Biochemist: The target is an acyl-CoA thioesterase from Limimaricola: MSGAVEMKLDPQAQAEKRTQEMWDEDTASKAMGMELLEVGPGTAVMRMRVREDMVNGHGTLHGGLTFAFADSVFAFAANSYDYQAVGVQCDIVYHAPGRLGDVLIGTGTEVTRAGRSGLYDVAVRREDGTLIASFRGNSRIVTPRAK

The starting minibinder is: MDPIEELLSAGPSAAEIERTLRENLFALVFSDRPDYPEVLARWRKELAEANPDWAELFDRLAARIERLKARRQ

Structure prediction before any mutation:
């Protein structure tokens, strides 16, 4: 009963399958200590602890690493469908510094999809709910997978 | 102002409520901070005072997110 059912997965199962395939090969996100917590159609939630090798001499998280974290969340949300999508434009607004020891949660949510384009928001928060950064990514479908 | 008070002051839509509750619950639950039960209780009280349906939504989201965390042990 396995193969035919997988070809007709419901949207949640499709998101889980696709993002598992991506996660298995995502050496960059794993090297940064990211964790994929939850996925759904157009959504992804990830976690990352701010380590000593991610901060400057004042204990402040490198903004580029905040961007990389948000970008990973965006990538999983955008690739939660049965196609391959890449980022084509992204921007970030930094609201507060990340600090050594913070546990960051990135929550990616689809704003819209139109044709080959997608728009996604990522909120990066630490444990007390403080918004560290707001990220927006524009994606483009480049390779329909199997359908 | 805490994130729930801030959310409620903005006059949010139902979709904004759910999205922001989810974001904050993930941040709190997966932080492993020891005082999160007190924070959960405070947030729930604020939501219930504003709208009992939002407190019910909060309970469903919190339970789901806590189950997800427990499964990852």
């Amino acid at each position: 009963m396995s193969g035919a059912v997988e070809m007709k997965l419901d949207p949640q199962a499709q998101a889980e399958k696709r993002t598992q395939e991506m996660w298995d090969e995502d050496t960059a996100s794993k090297a940064m200590g990211m964790e994929l917590l939850e996925v759904g159609p157009g959504t992804a939630v990830m976690r990352m602890r701010v380590r000593e090798d991610m901060v400057n001499g004042h204990g402040t998280l490198h903004g580029g690493l905040t961007f990389a974290f948000a970008d990973s969340v965006f990538a999983f949300a955008a690739n939660s469908y049965d196609y391959q999508a890449v980022g084509v434009q992204c921007d970030i607004v930094y609201h507060a510094p990340g600090r050594l020891g913070d546990v960051l949660i990135g929550t990616g949510t689809e704003v819209t999809r139109a044709g080959r384009s997608g728009l996604y928001d990522v909120a990066v928060r630490r444990e007390d709910g403080t918004l560290i950064a707001s990220f927006r990514g524009n994606s483009r479908i480049v390779t329909p997978r199997a359908k | 102002m805490d994130p729930i008070e801030e959310l409620l002051s903005a006059g949010p839509s139902a979709a904004e409520i759910e999205r922001t509750l989810r974001e904050n619950l993930f941040a709190l639950v997966f932080s492993d901070r020891p005082d999160y039960p007190e924070v959960l209780a405070r947030w729930r009280k604020e939501l219930a005072e504003a709208n009992p349906d939002w407190a019910e939504l909060f309970d469903r989201l919190a339970a789901r997110i806590e189950r997800l965390k427990a499964r990852r042990q």

Structural biologist: All structures and binding effects here come from computation rather than measurement.

Biochemist: The first round changes the binder's Glu23 to Lys. This helix 2 glutamate packs against target Thr107 and forms a salt bridge with target Arg125. Gain or loss for binding?

Structural biologist: A large predicted loss, with no reliable binding pose. Lysine probably turns attraction to that arginine into repulsion. The starting design remains our template.

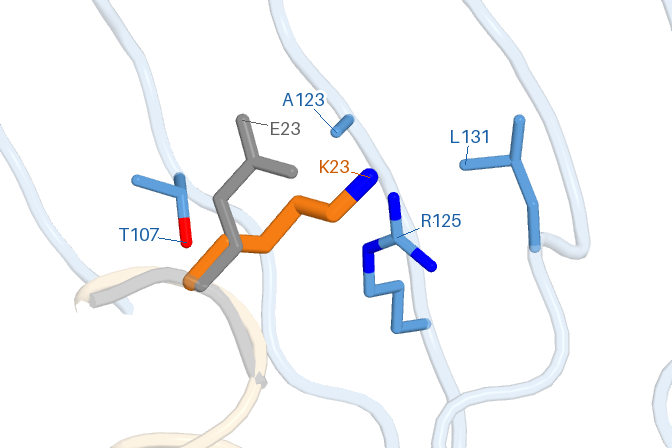
Glu23 to Lys, overlaid on the earlier pose near target Thr107, Ala123 and Arg125, with the old side chain gray, the new orange and target residues blue. Here and below, any dashes link polar atoms that lie close in one sampled model; a bond that most other predictions lack is treated as absent in the text.

Biochemist: Pro3, in helix 1, grazes target Asp128 and Gly129. Should I expect Pro3 to Ala to leave binding intact, or change it?

Structural biologist: Change it for the better, by prediction, giving a new template. Alanine makes the same faint contacts, so they don't explain the gain.

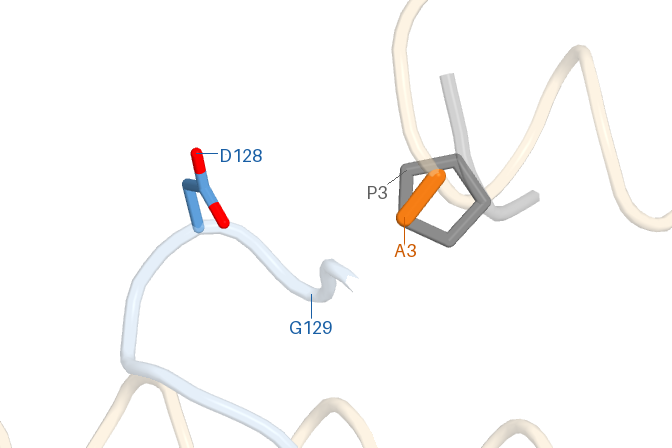
Pro3 to Ala beside target Asp128 and Gly129.

Biochemist: Would Phe30 to Pro help engagement? This helix 2 residue rests on target Leu37 and hydrogen-bonds to target Arg47 through the backbone.

Structural biologist: No, it should hinder engagement severely, and no dependable pose emerges. Proline removes the ring and may distort the helix. The template stands.

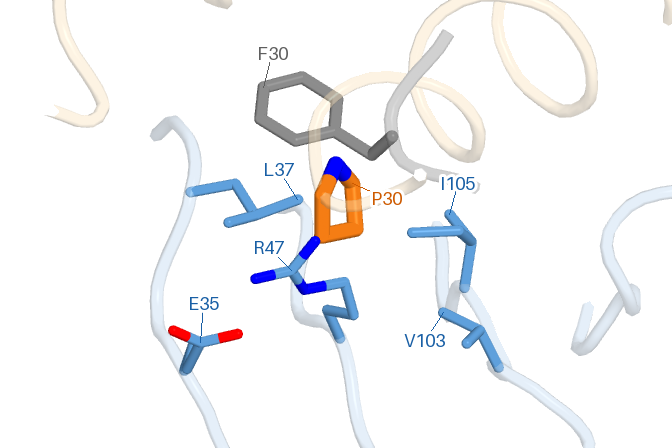
Phe30 to Pro, overlaid on the earlier pose near target Leu37 and Arg47.

Biochemist: Phe26 lies against target Glu38 and Val45, while Leu28 brushes target Glu127. Are Phe26 to Val and Leu28 to Val together a gain or a loss?

Structural biologist: A large computed loss, without a convincing pose, so we drop the pair. Valine may be too short at 26, but this round cannot separate the substitutions.

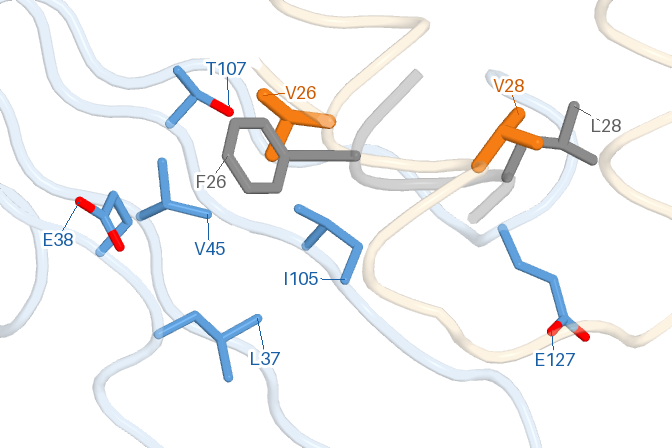
Phe26 to Val and Leu28 to Val near target Glu38, Val45 and Glu127.

Biochemist: In this template, Glu23 contacts target Thr107 and Ala123 while pairing with target Arg125. Does Glu23 to Leu leave binding intact?

Structural biologist: Predicted binding becomes far worse, with no trustworthy pose, so glutamate stays. Leucine is neutral, suggesting that repulsion isn't the only way to lose here.

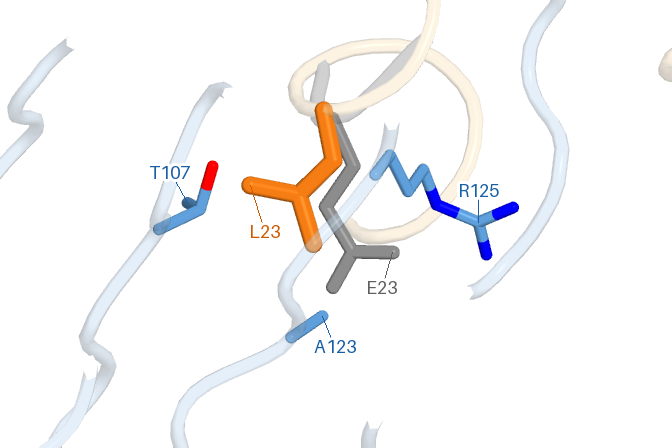
Glu23 to Leu, overlaid on the earlier pose near target Thr107, Ala123 and Arg125.

Biochemist: Ser31, in helix 2, sits against target Glu127. Would Ser31 to Ala help?

Structural biologist: No, it should hinder engagement, so serine stays. Alanine still meets that glutamate, but the binder's Asn24 loses contact with target Arg125. The hydroxyl may help seat the helix.

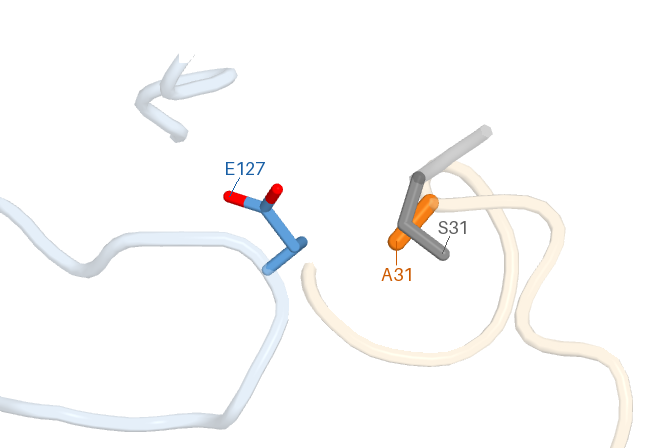
Ser31 to Ala beside target Glu127.

Biochemist: Is Glu23 to Ile, at the position touching target Thr107, Ala123 and Arg125, a gain or a loss?

Structural biologist: A large predicted loss with no credible pose, and we discard it. Like leucine, isoleucine offers the arginine no charged partner, which probably matters.

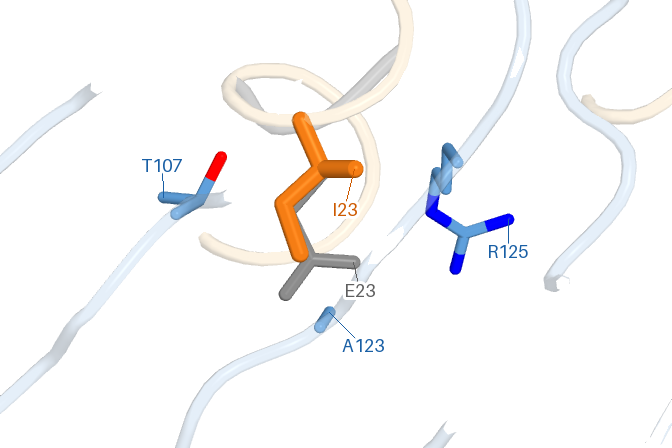
Glu23 to Ile, overlaid on the earlier pose near target Thr107, Ala123 and Arg125.

Biochemist: Glu49, in helix 3, has no consistent target contact. Should Glu49 to Ala change binding?

Structural biologist: It should leave it essentially intact, presumably because alanine also stays clear of the target. The template is unchanged.

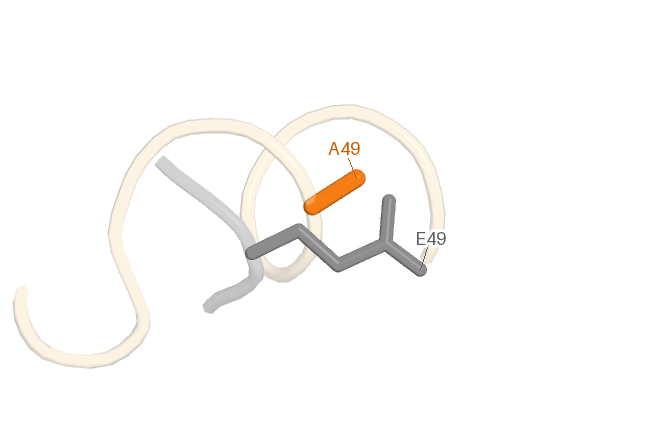
Glu49 to Ala, with no target residue close enough to draw.

Biochemist: Would Arg72 to Trp help? This loop arginine forms a salt bridge with target Glu35, hydrogen-bonds to the target's Leu36 backbone and leans on target Leu37.

Structural biologist: No, modelled engagement seems unaffected, and we keep arginine. Tryptophan lies against target Glu35, Leu37 and Arg47, perhaps making up for the lost polar contacts.

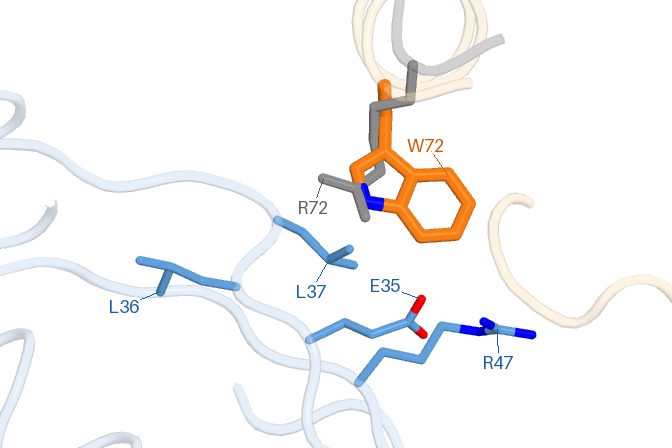
Arg72 to Trp near target Glu35, Leu36, Leu37 and Arg47.

Biochemist: Next come Ala27 to Pro, where helix 2 meets target Ile105, and Arg72 to Ile, at that same site beside target Glu35, Leu36 and Leu37. Gain or loss?

Structural biologist: Neither, by prediction, so the template stays. Proline touches target Ile105 and Arg125, while isoleucine only skims target Leu37 and Arg47. The binder's Arg22 and Glu23 lose their salt bridges, and its Asn24 leaves target Arg125. New packing may compensate: binder Arg19 on target Thr109 and Asp121, and binder Arg22 on target Thr107.

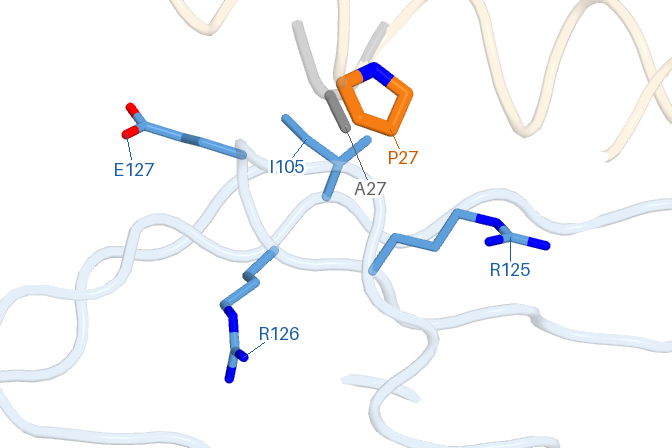
Ala27 to Pro near target Ile105 and Arg125.

Biochemist: Arg22 in helix 2 and Arg64 in helix 4 both form salt bridges with target Glu38. Do Arg22 to Leu and Arg64 to Met leave binding intact?

Structural biologist: Computed binding is far worse, the pose is unreliable, and we keep both arginines. Removing both positive partners of that glutamate may be too much, though neither substitution can be blamed alone.

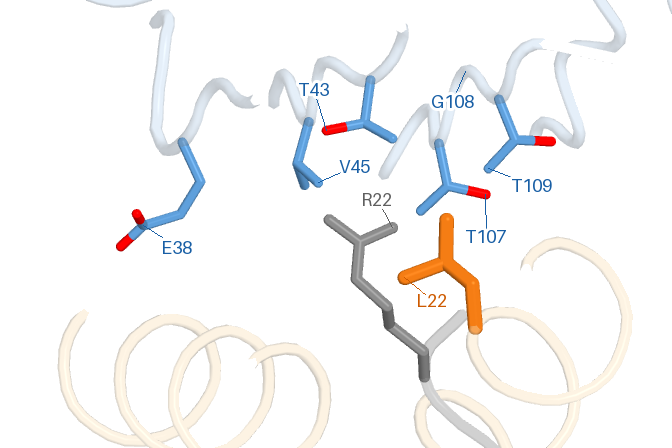
Arg22 to Leu near target Glu38, Val45 and Thr107.

Biochemist: Asp32, in the loop after helix 2, only grazes target Val103 in this template. Would Asp32 to Met help?

Structural biologist: No, it should hinder engagement greatly, leaving no clear pose, so aspartate stays. That faint contact explains little, but the starting model pairs this aspartate with target Arg47, so its charge may matter.

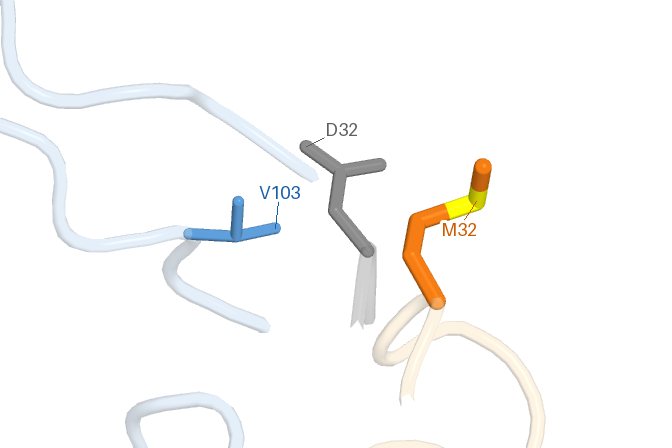
Asp32 to Met beside target Val103.

Biochemist: Asn24, in helix 2, rests against target Arg125. Is Asn24 to Met a gain or a loss?

Structural biologist: A predicted gain, and it enters the template. Methionine keeps the contact and may fit the arginine's hydrocarbon stretch better. The binder's Ala3 and Trp43 now pack against target Gly129 and Asp128, respectively, although its Arg72 loses the salt bridge to target Glu35.

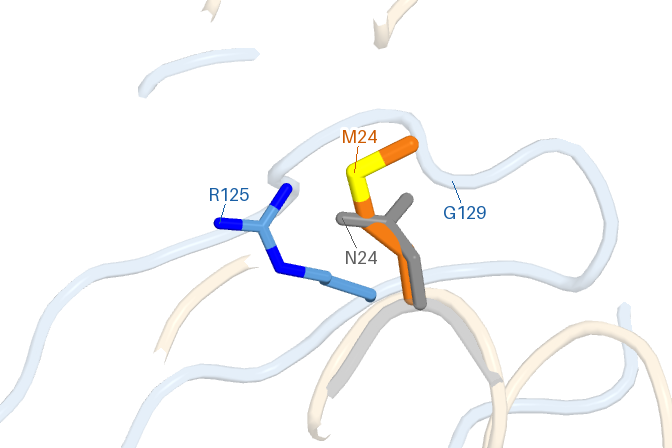
Asn24 to Met near target Arg125 and Gly129.

Biochemist: Leu28 just brushes target Glu127. Should Leu28 to Val, by itself, change binding?

Structural biologist: Yes, for the better in the model, and we carry it forward. Valine settles against target Asp128, perhaps because a shorter chain lets that loop approach. Binder Arg33 gains a hydrogen bond to the target's Glu127 backbone, binder Ser31 reaches target Val103, and target Glu38 trades the binder's Arg22 and Phe26 for its Phe30. This casts suspicion on Val26 in the earlier pair, though the template differed.

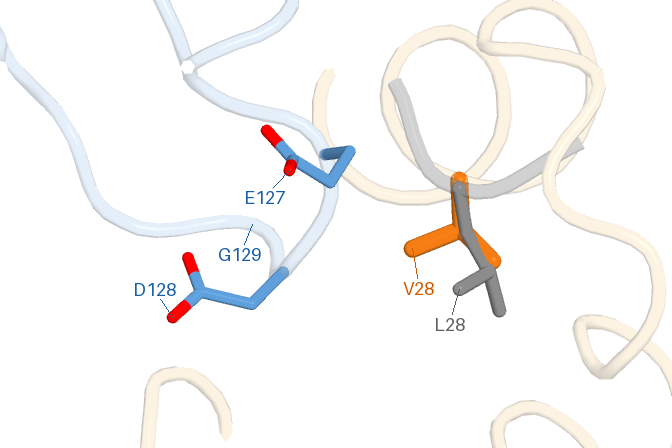
Leu28 to Val beside target Glu127, Asp128 and Gly129.

Biochemist: Glu23 now packs against target Thr107, Ala123 and Arg125, keeping its salt bridge. Would Glu23 to Ile help on this template?

Structural biologist: No, predicted engagement suffers badly, with no reliable pose. The improvements elsewhere apparently cannot replace glutamate, so it stays.

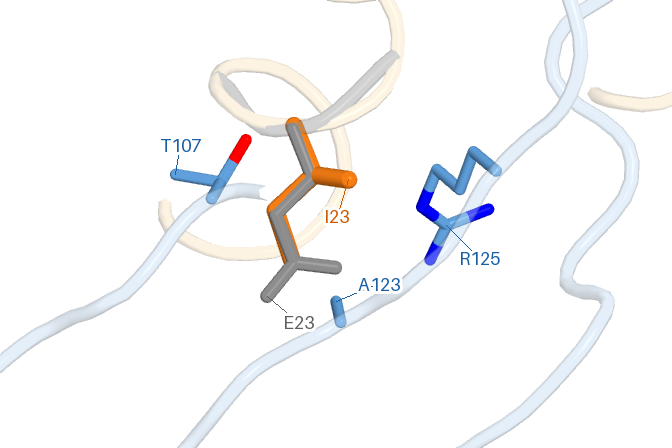
Glu23 to Ile, overlaid on the earlier pose near target Thr107, Ala123 and Arg125.

Biochemist: Leu68, in helix 4, contacts target Glu38. Is Leu68 to Tyr a gain or a loss?

Structural biologist: A computed loss, so leucine stays. Tyrosine packs against target Leu37 and Glu38 and hydrogen-bonds to the former's backbone. The binder's Arg22 and Phe26 regain target Glu38, but its Phe30 loses that contact and its Val28 leaves target Asp128. The bulkier ring may shift the binder unfavorably.

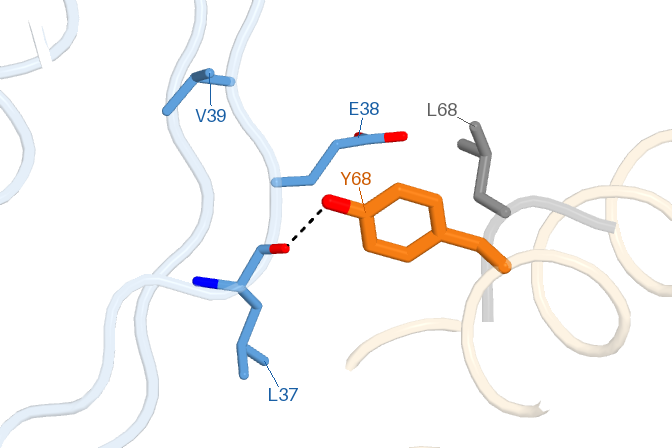
Leu68 to Tyr near target Leu37, Glu38 and Val39.

Biochemist: With Glu23 paired to target Arg125 and Val28 against target Asp128, should Glu23 to Tyr plus Val28 to Gln leave binding intact?

Structural biologist: They are expected to make it far worse, with no dependable pose, so the template holds. Losing glutamate could suffice, given the earlier rounds, so glutamine's effect is unknown.

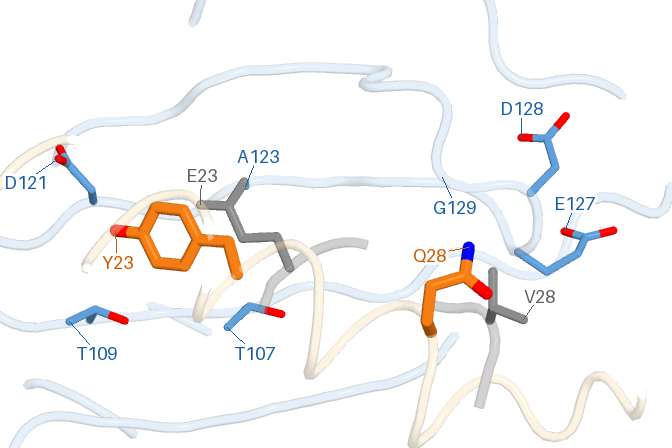
Glu23 to Tyr and Val28 to Gln near target Thr107, Ala123 and Asp128.

Biochemist: In helix 2, Thr20 skims target Arg125 and Phe26 rests on target Val45. Would Thr20 to Ser with Phe26 to Leu help?

Structural biologist: Yes, the pair should help, and it joins the template. Serine still skims the arginine, while leucine lightly touches target Val45, Ile105 and Thr107. These contacts don't explain the gain, and neither substitution can take sole credit.

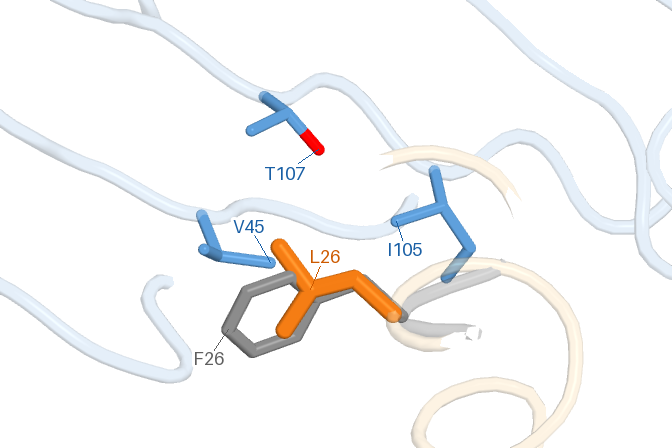
Phe26 to Leu near target Val45, Ile105 and Thr107.

Biochemist: Which design is best overall?

Structural biologist: This template, carrying Pro3 to Ala, Thr20 to Ser, Asn24 to Met, Phe26 to Leu and Leu28 to Val. Its interface is confidently modelled, and its predicted binding is far better than the starting design's.

Its sequence is: MDAIEELLSAGPSAAEIERSLREMLLAVVFSDRPDYPEVLARWRKELAEANPDWAELFDRLAARIERLKARRQ

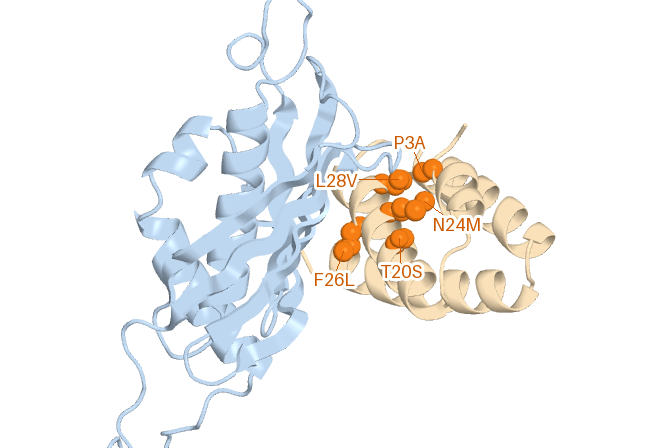
The final complex, with the target pale blue, the binder pale orange and side chains that differ from the start as orange spheres.

Biochemist: What does this target want from a binder?

Structural biologist: The predictions favor a helix lying across its strands and adjoining loop. On the binder, they favor Glu23 facing target Arg125, flexible Met24 along that arginine, and compact Val28 against target Asp128. They also support keeping Phe30 on target Leu37, polar Ser31 by target Glu127, acidic Asp32 near target Arg47, and Leu68 against target Glu38. Binder position 26 needs no aromatic ring, at least alongside Ser20, Ala3 is preferred to proline, and positions 49 and 72 look tolerant.

They argue against positive or hydrophobic replacements for the binder's Glu23, proline at 30, alanine at 31, methionine at 32, tyrosine at 68, removing Arg22 and Arg64 together, and, less certainly, valine at 26.